# Mutating a nanobody against a MIP18 family-like protein

The target is a MIP18 family-like domain-containing protein from Desulfurococcales.

Target sequence: MTNQDAASKVVERVEKALRRVIVPGFDIDVVSAGIVRLVRVSRDRRRVAIVLDYTGSDPSCFACRFLNWLLWGKLLQRIEEEMRREGFEAVEFFDYRTGLRLGQGEG

Starting nanobody, numbered sequentially along the chain: QVQLVESGGGLVRTGGSLRLSCAASGSISSNSYTKWYRQAPGLQREWIATIADKDFEFYASSVEGRFTGSRENEETVYLYLNNLEPEDTAVYYCEVIDEEARKSYWGQGTQVTVSS

Structure prediction before any mutation:
Amino acid sequence: MTNQDAASKVVERVEKALRRVIVPGFDIDVVSAGIVRLVRVSRDRRRVAIVLDYTGSDPSCFACRFLNWLLWGKLLQRIEEEMRREGFEAVEFFDYRTGLRLGQGEG
Amino acid sequence: QVQLVESGGGLVRTGGSLRLSCAASGSISSNSYTKWYRQAPGLQREWIATIADKDFEFYASSVEGRFTGSRENEETVYLYLNNLEPEDTAVYYCEVIDEEARKSYWGQGTQVTVSS
């Protein structure tokens, strides 16, 4: 298995876990809703970065237009919990539209 | 006090390549990360890349697969532009976010022009 294949397998595992996170007020997971745009896993596989359509301006992310900042906080917390369940030590969030690192679940 | 200078822009034919650099003139914390933007005439500034650290680099879909960032050190970041198209014509900017200082710094931009 090449390094590229191994990285793809880890990313697929993360995406599968993210599909367990349901958008508040909708019967759809964050990946299918278009909220999660990109996933990256660190080389040591201890950290994961989740790139979200946080600003909600993408027409393909229908649910993004209905989330307020309070619900975004809860959604990020749920994603962080799922990633920690998968064994990641840290989760970093970025906005897809601006590339800005978002708030955090750090101590 | 920190100033950024973008360089490496220029005129290039379709399909060509350029390397942009973003160099800081002062101390940047190790917690900093770099964002790249571009602005075509008459359009809004568009985020195109985030170089957070050696492991986390993200690109807008419009440039994914063609543009690649690399971080030389805390003060210098490169953006490799490959397979350039006329639609890539813009002024390119870097922004460095120093999370420890809670400040961001901007450069003046470097012009990239892609001829057909």
């Amino acid at each position: 298995m090449t390094n590229q294949d191994a990285a793809s397998k880890v990313v697929e595992r993360v995406e599968k876990a993210l599909r367990r996170v349901i958008v508040p007020g909708f019967d759809i997971d964050v990946v299918s809703a278009g909220i999660v745009r990109l996933v990256r896993v660190s080389r040591d596989r201890r950290r994961v970065a989740i790139v979200l359509d946080y600003t909600g301006s993408d027409p393909s992310c229908f649910a993004c237009r209905f989330l307020n900042w309070l619900l975004w906080g809860k959604l990020l917390q749920r994603i962080e919990e799922e990633m920690r369940r998968e064994g990641f030590e840290a989760v970093e969030f970025f906005d897809y539209r601006t590339g800005l690192r978002l708030g955090q679940g750090e101590g | 006090q920190v100033q950024l200078v973008e360089s490496g822009g220029g005129l290039v034919r379709t399909g060509g390549s350029l390397r942009l650099s973003c160099a800081a003139s002062g101390s940047i914390s190790s917690n900093s990360y770099t964002k790249w933007y571009r602005q075509a005439p008459g359009l809004q500034r568009e985020w195109i890349a985030t170089i957070a650290d050696k492991d986390f680099e993200f690109y807008a879909s419009s440039v994914e697969g063609r543009f690649t960032g690399s971080r030389e050190n805390e003060e210098t970041v490169y953006l490799y532009l490959n397979n350039l198209e006329p639609e890539d014509t813009a002024v390119y900017y870097c922004e460095v976010i120093d999370e420890e200082a809670r400040k961001s710094y901007w450069g003046q931009g470097t012009q990239v022009t892609v001829s057909s």

All structures here are computed rather than measured, as is every verdict on whether a mutation helps, harms or leaves binding alone.

## Glu99 to Asp

What happens when the binder's Glu99, in CDR3, is shortened to Asp? Predicted affinity rises, and the variant becomes the incumbent. Glu99 lies against the target's Arg101 and forms a salt bridge with it. Asp gives up the close packing but keeps the bridge, while the binder's Glu57 gains a backbone hydrogen bond to the target's Arg40. The shorter acid may hold the same charge pairing with less flexibility to lose.

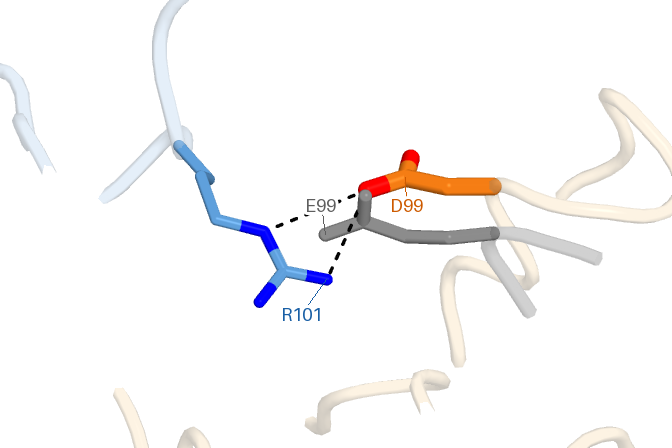
Glu99 to Asp beside the target's Arg101, with the old side chain in gray, the new one in orange and target residues in blue. The close-ups each come from a single predicted structure, whose polar contacts are dashed; the discussion ignores those that don't recur across predictions.

## Asp99 to Tyr

Can Tyr take the place of the new Asp99? The mutation is predicted to be severely damaging, so Asp stays. With Tyr, the complex can no longer be modelled reliably. A bulky, neutral ring cannot form a salt bridge with the target's Arg101, which is a likely cause.

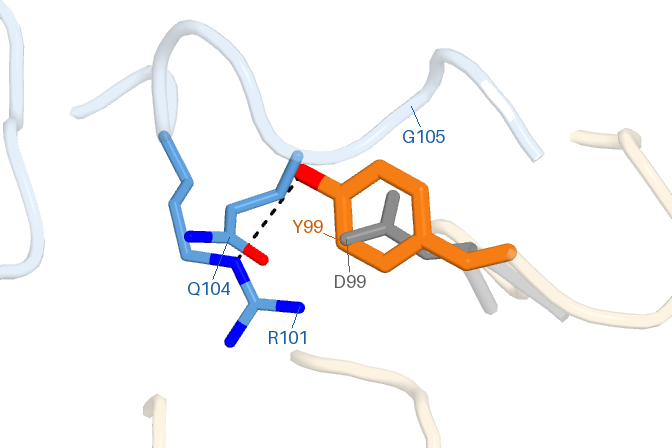
Asp99 to Tyr, with the target's Arg101, Gln104 and Gly105.

## Glu57 to Ser

How does the binder fare with Ser in place of Glu57 in CDR2? This is expected to enhance affinity, and Ser57 joins Asp99 in the incumbent. Both residues hydrogen bond to the target's Arg40 through their backbone, a contact that needs no particular side chain. The contacts therefore do not explain the gain.

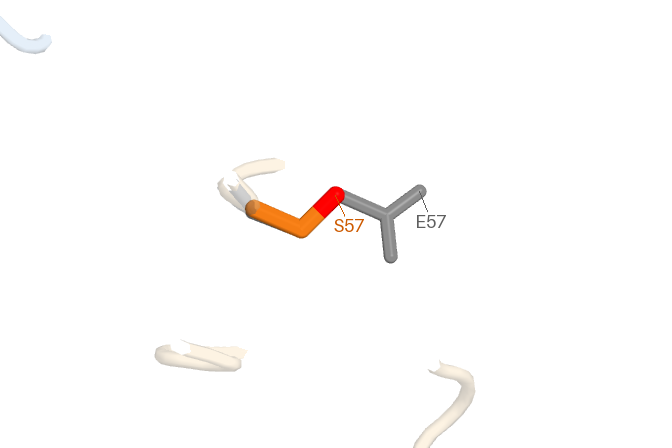
Glu57 to Ser, with no target residue near enough to be drawn.

## Ala52 to Leu

What does growing Ala52, in CDR2, into Leu do? It is predicted to strengthen binding, and Leu52 is carried forward. Ala touches the target's Phe94, while Leu reaches both Phe94 and Glu92. A larger hydrophobic side chain plausibly fills the space beside the aromatic ring better.

The neighbors adjust too. The binder's Asp55 gains a hydrogen bond to the backbone of the target's Arg43, and the binder's Asp53 no longer sits close to the like charge of Glu92. Around the target's Gly99, the binder's Thr50 gains packing as its Lys35 and Phe58 lose theirs.

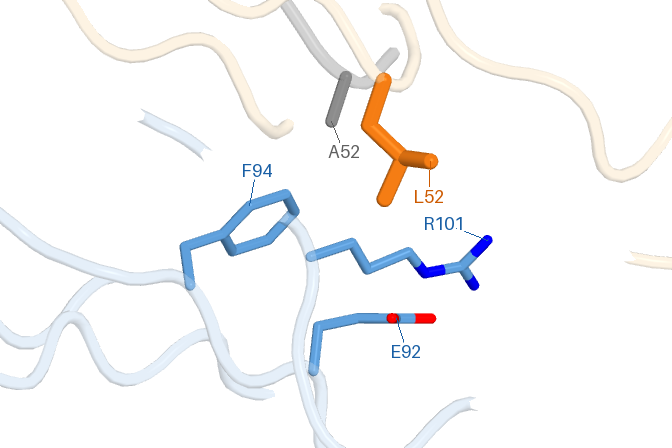
Ala52 to Leu, with the target's Glu92, Phe94 and Arg101.

## Lys54 to Glu

Does reversing the charge in CDR2, from Lys54 to Glu, make a difference? Predicted affinity is about the same, and the incumbent keeps Lys. Lys54 rests against the target's Arg43 and hydrogen bonds to it through its own backbone. Glu stays against Arg43 but trades that bond for a salt bridge. The two may roughly cancel, so an added charge pair need not be a net gain.

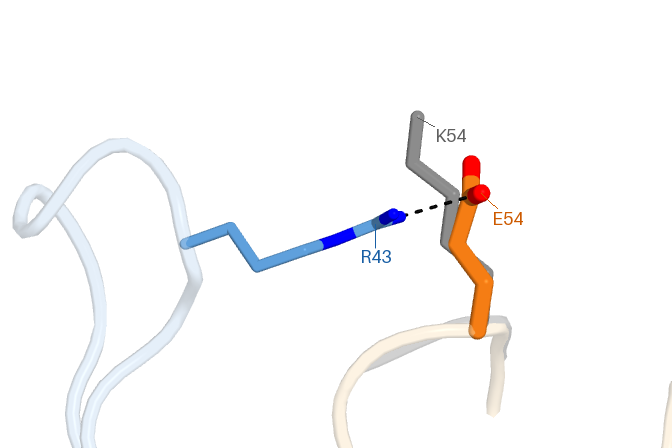
Lys54 to Glu, next to the target's Arg43.

## Lys103 to Arg

What about exchanging the binder's Lys103, in CDR3, for Arg? The swap is predicted to be tolerated, with no clear benefit, and is not kept. Neither residue makes lasting contact with the target, and the positive charge is preserved, so there is little at the interface to change.

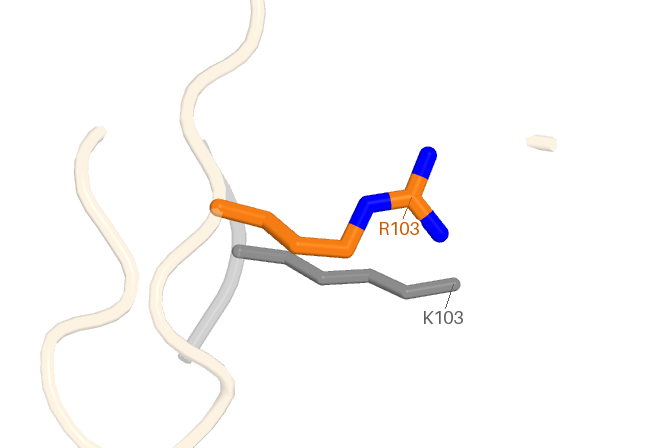
Lys103 to Arg, with no target residue within drawing range.

## Asp55 to Asn

Can Asp55 in CDR2 be replaced by its amide, Asn? Predicted affinity falls sharply, and the incumbent stands. Asp55 nestles against the target's Ser42 and Arg43, hydrogen bonds to the Arg43 backbone, and forms salt bridges with Arg43 and Arg47. The Asn variant has no dependable modelled position on the target. Since Asn is nearly the same size and shape, the missing negative charge is the probable reason.

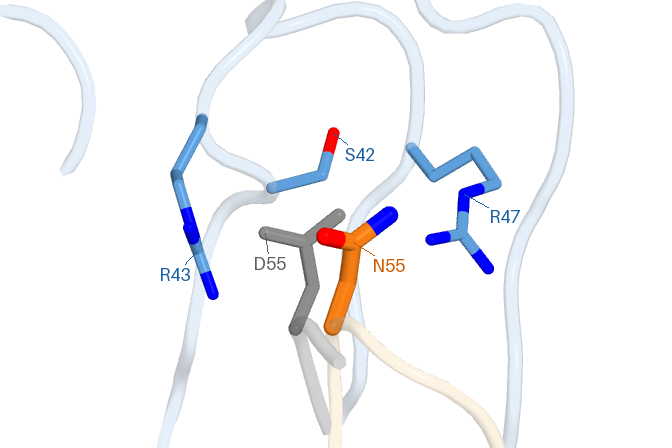
Asp55 to Asn, with the variant laid onto the earlier design's pose beside the target's Ser42, Arg43 and Arg47.

## Phe56 to Ile

What follows from turning Phe56, in CDR2, into Ile? This is expected to reduce affinity greatly, and Phe remains. Its ring lies across a broad patch of the target formed by Arg40, Val41, Ser42, Arg47, Val48, Ala49 and Glu92. With Ile, the prediction fails to settle on a complex. Hydrophobicity alone seems insufficient, as a shorter, branched side chain is unlikely to reproduce the fit of a flat ring.

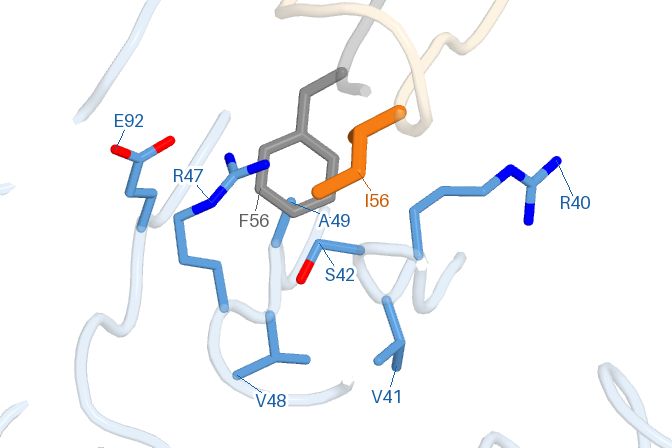
Phe56 to Ile, among the target's Arg40, Val41, Ser42, Arg47, Val48, Ala49 and Glu92.

## Leu52 to Val

How does Val compare with the binder's Leu52? It is predicted to leave binding essentially unchanged, so Leu stays. Val still touches the target's Phe94 but no longer reaches Glu92. Elsewhere, the binder's Lys35 regains contact with the target's Gly99, and the binder's Asn31 loses a hydrogen bond to the target's Arg101. This suggests that Leu's advantage over Ala owes more to hydrophobic bulk beside Phe94 than to touching Glu92.

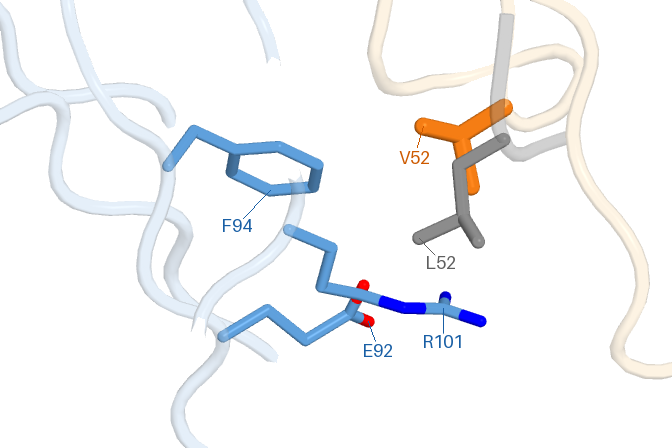
Leu52 to Val, with the target's Glu92, Phe94 and Arg101.

## Thr50 to Val

What if Thr50 in CDR2 becomes Val, trading a hydroxyl for a methyl? The mutation is predicted to weaken binding substantially and is dropped. Thr50 touches the target's Phe94 and Gly99 and hydrogen bonds to the Gly99 backbone. Val retains only the Phe94 contact.

The surrounding hydrogen bonds rearrange as well. The binder's Asn31 and Tyr33 lose theirs to the target's Arg101, the binder's Lys35 switches from the backbone of the target's Thr98 to that of Gly99, and the binder's Trp47 gains one to the backbone of the target's Tyr96. The hydroxyl appears to help keep the nanobody aligned on this target loop.

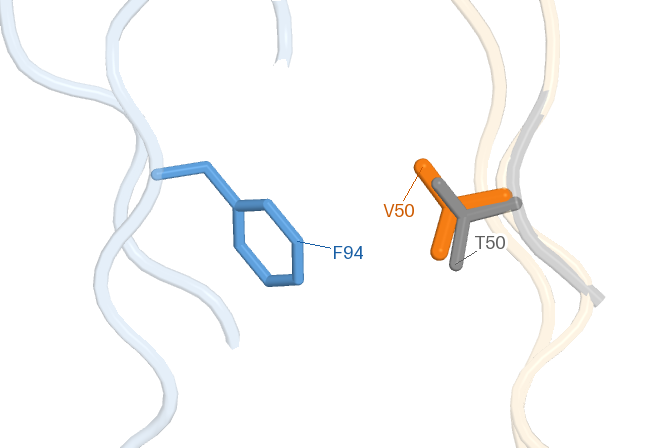
Thr50 to Val near the target's Phe94, with the old binder laid onto the new pose.

## Asp53 to Thr

Can Thr stand in for Asp53 in CDR2? Predicted affinity drops steeply, leaving the incumbent in place. Asp53 forms a salt bridge with the target's Arg47, which also pairs with the binder's Asp55. Neutral Thr cannot make that bridge, and the model gives no trustworthy placement for the variant. Arg47 may need both acidic partners.

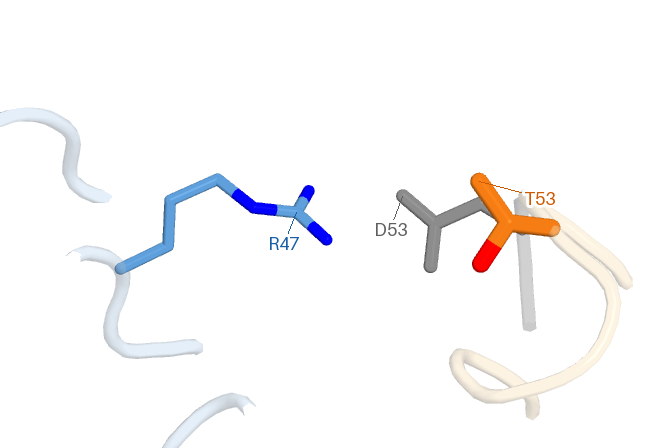
Asp53 to Thr, with the variant laid onto the earlier design's pose near the target's Arg47.

## Leu52 to Pro

What does Pro do in place of the binder's Leu52? It is predicted to be highly damaging, and Leu is retained. Pro touches the target's Phe94 but not Glu92. Val does the same at no evident cost, so the difference probably lies elsewhere.

With Pro, the binder's Phe56 loses contact with the target's Glu92, its Phe58 loses the target's Ala49, and its Asp53 again sits near the like charge of Glu92. Renewed contacts from the binder's Lys35 and Phe58 to the target's Gly99 do not compensate. Proline restricts the backbone and lacks an amide hydrogen, so it may distort CDR2.

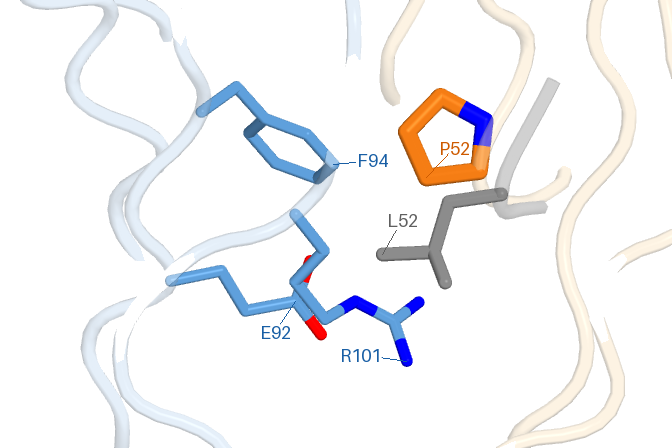
Leu52 to Pro, with the target's Glu92, Phe94 and Arg101.

## Phe56 to Tyr

How does the binder respond when Phe56 becomes Tyr? A large loss of affinity is predicted, and Phe stays. Tyr keeps the aromatic ring, yet no convincing complex emerges. The patch around the target's Val41, Val48 and Ala49 may have neither room nor a partner for the added hydroxyl. Taken with the Ile result, this points to a close fit for Phe itself.

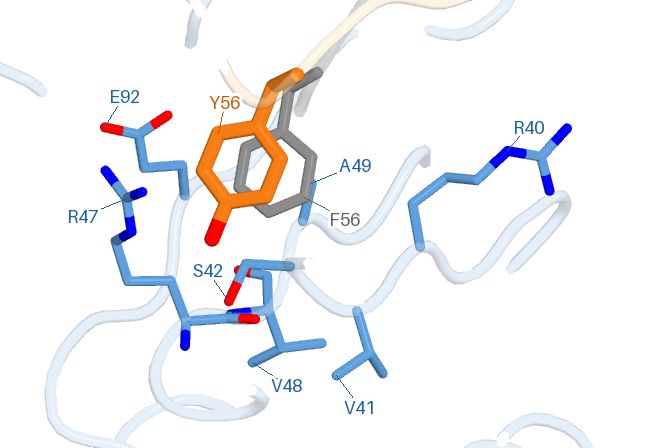
Phe56 to Tyr, among the target's Arg40, Val41, Ser42, Arg47, Val48, Ala49 and Glu92.

## Tyr33 to Ile

In CDR1, what comes of changing Tyr33 to Ile? This is predicted to weaken binding greatly and is not adopted. Tyr33 leans against the target's Arg101 and hydrogen bonds to its backbone. Ile has neither the long aromatic side chain nor the hydroxyl, which may be why the modelled arrangement of the two proteins becomes uncertain.

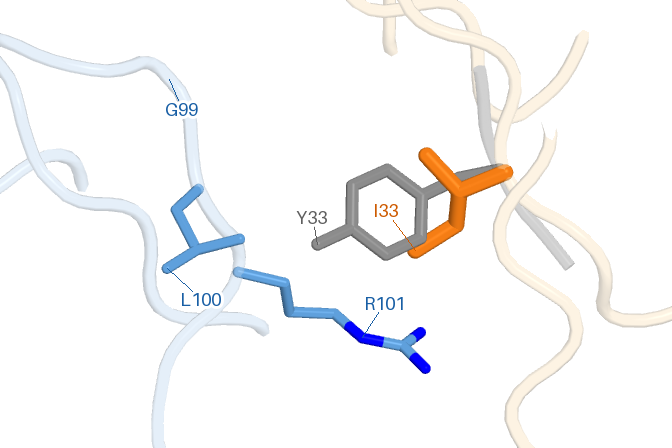
Tyr33 to Ile, with the target's Gly99, Leu100 and Arg101.

## Asp99 to Met

Will Met serve in place of the binder's Asp99? Predicted affinity falls a long way, so the incumbent keeps Asp. In the incumbent, Asp99 forms its salt bridge with the target's Arg101 and also touches Gln104. Met only grazes Arg101, and the binder's Thr50 loses its packing against the target's Gly99. With both Met and Tyr faring badly, negative charge looks like the main requirement here.

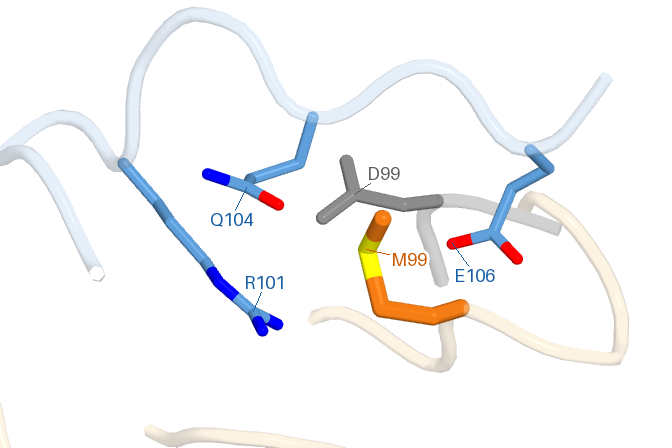
Asp99 to Met, with the target's Arg101, Gln104 and Glu106.

## Asp53 to Ser

What is the effect of Ser at the binder's Asp53? It is expected to reduce affinity sharply, and Asp is kept. As with Thr, no reliable complex is modelled. Ser is small and unbranched, so crowding is an unlikely explanation. Both replacements remove the charge that pairs with the target's Arg47, making that the likelier cause.

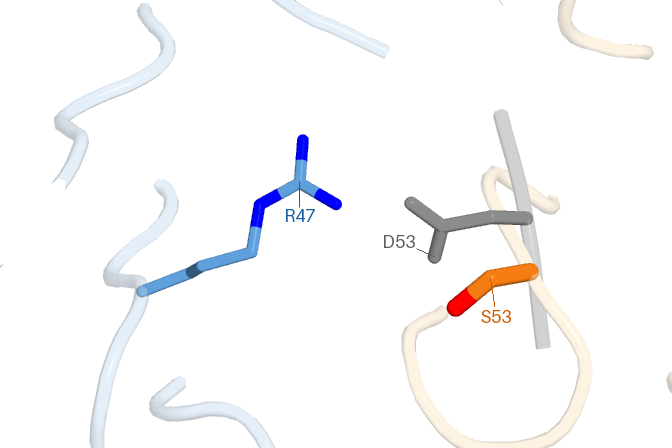
Asp53 to Ser, near the target's Arg47.

## Tyr33 to His

Can His, another ring capable of hydrogen bonding, replace the binder's Tyr33? The mutation is predicted to be very damaging, and Tyr stays. His gives up Tyr's contacts with the target's Arg101, instead touching Phe94 and hydrogen bonding to the backbone of the target's Gly99. The binder's Asp99 moves against Arg101, while its Thr50 loses packing against the target's Gly99. The smaller ring seems too short to do Tyr's job, and its new contacts do not make up the difference.

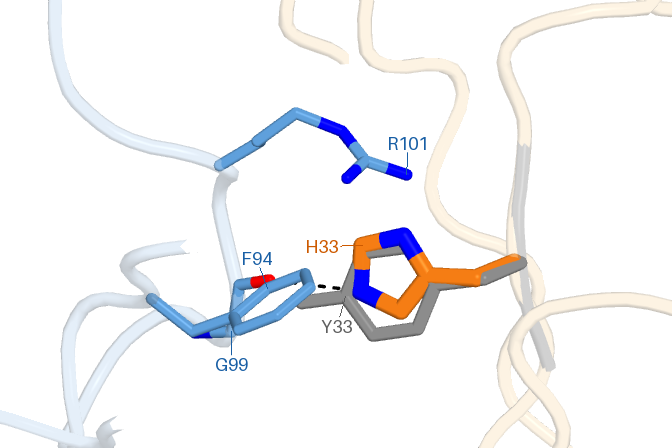
Tyr33 to His, with the old binder laid onto the new pose beside the target's Phe94, Gly99 and Arg101.

## Tyr33 to Glu

What happens with Glu at the binder's Tyr33, next to the target's Arg101? Predicted affinity falls heavily, and the incumbent is unchanged. An acid could in principle pair with the arginine, but the variant cannot be placed on the target with any certainty. The results for Ile, His and Glu together suggest that this position depends on Tyr's combination of ring, reach and hydroxyl.

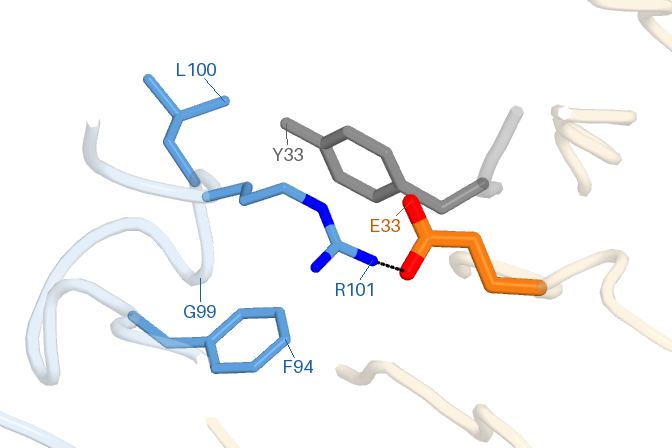
Tyr33 to Glu, with the target's Phe94, Gly99, Leu100 and Arg101.

## The final design

The best design carries Glu99 to Asp, Glu57 to Ser and Ala52 to Leu. It is predicted to bind far more strongly than the starting nanobody, and its interface is modelled with confidence.

Final sequence: QVQLVESGGGLVRTGGSLRLSCAASGSISSNSYTKWYRQAPGLQREWIATILDKDFSFYASSVEGRFTGSRENEETVYLYLNNLEPEDTAVYYCEVIDDEARKSYWGQGTQVTVSS

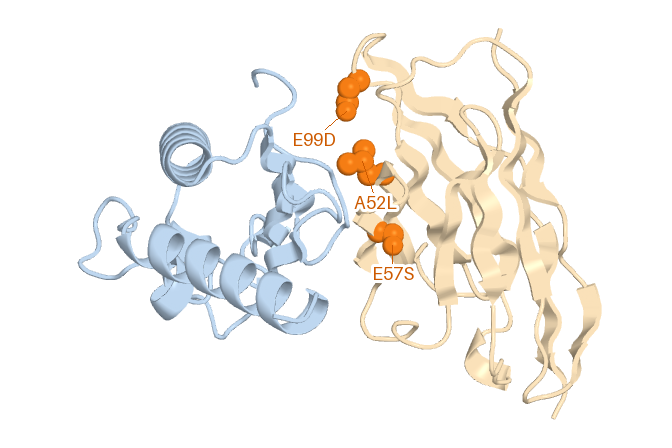
The whole final complex, with the target in pale blue, the binder in pale orange and the side chains that differ from the start as orange spheres.

## What this target wants from a binder

The predictions favor acids facing the target's arginines: Asp53 at Arg47, Asp55 at Arg43 and Arg47, and Asp99 at Arg101, where Asp does better than Glu. They also favor Phe at binder position 56, on the target's strands around Val41 and Ala49, and Leu or Val at position 52, beside the target's Phe94. Along the target's loop from Gly99 to Arg101, they favor the binder's Thr50 and Tyr33, whose hydroxyls can hydrogen bond to the target's backbone.

The binder's Asn31, Lys35, Trp47 and Phe58 also line the modelled interface, but their importance is untested. Position 54 accepts Lys or Glu, position 103 accepts Lys or Arg, and Ser is preferred over Glu at 57 for reasons the contacts leave open.

The predictions argue against neutralizing Asp53, Asp55 or Asp99, putting Pro at 52, or replacing Thr50, Tyr33 or Phe56. At the binder's key positions, even swaps as conservative as Asp to Asn, Thr to Val and Phe to Tyr carry a large predicted cost.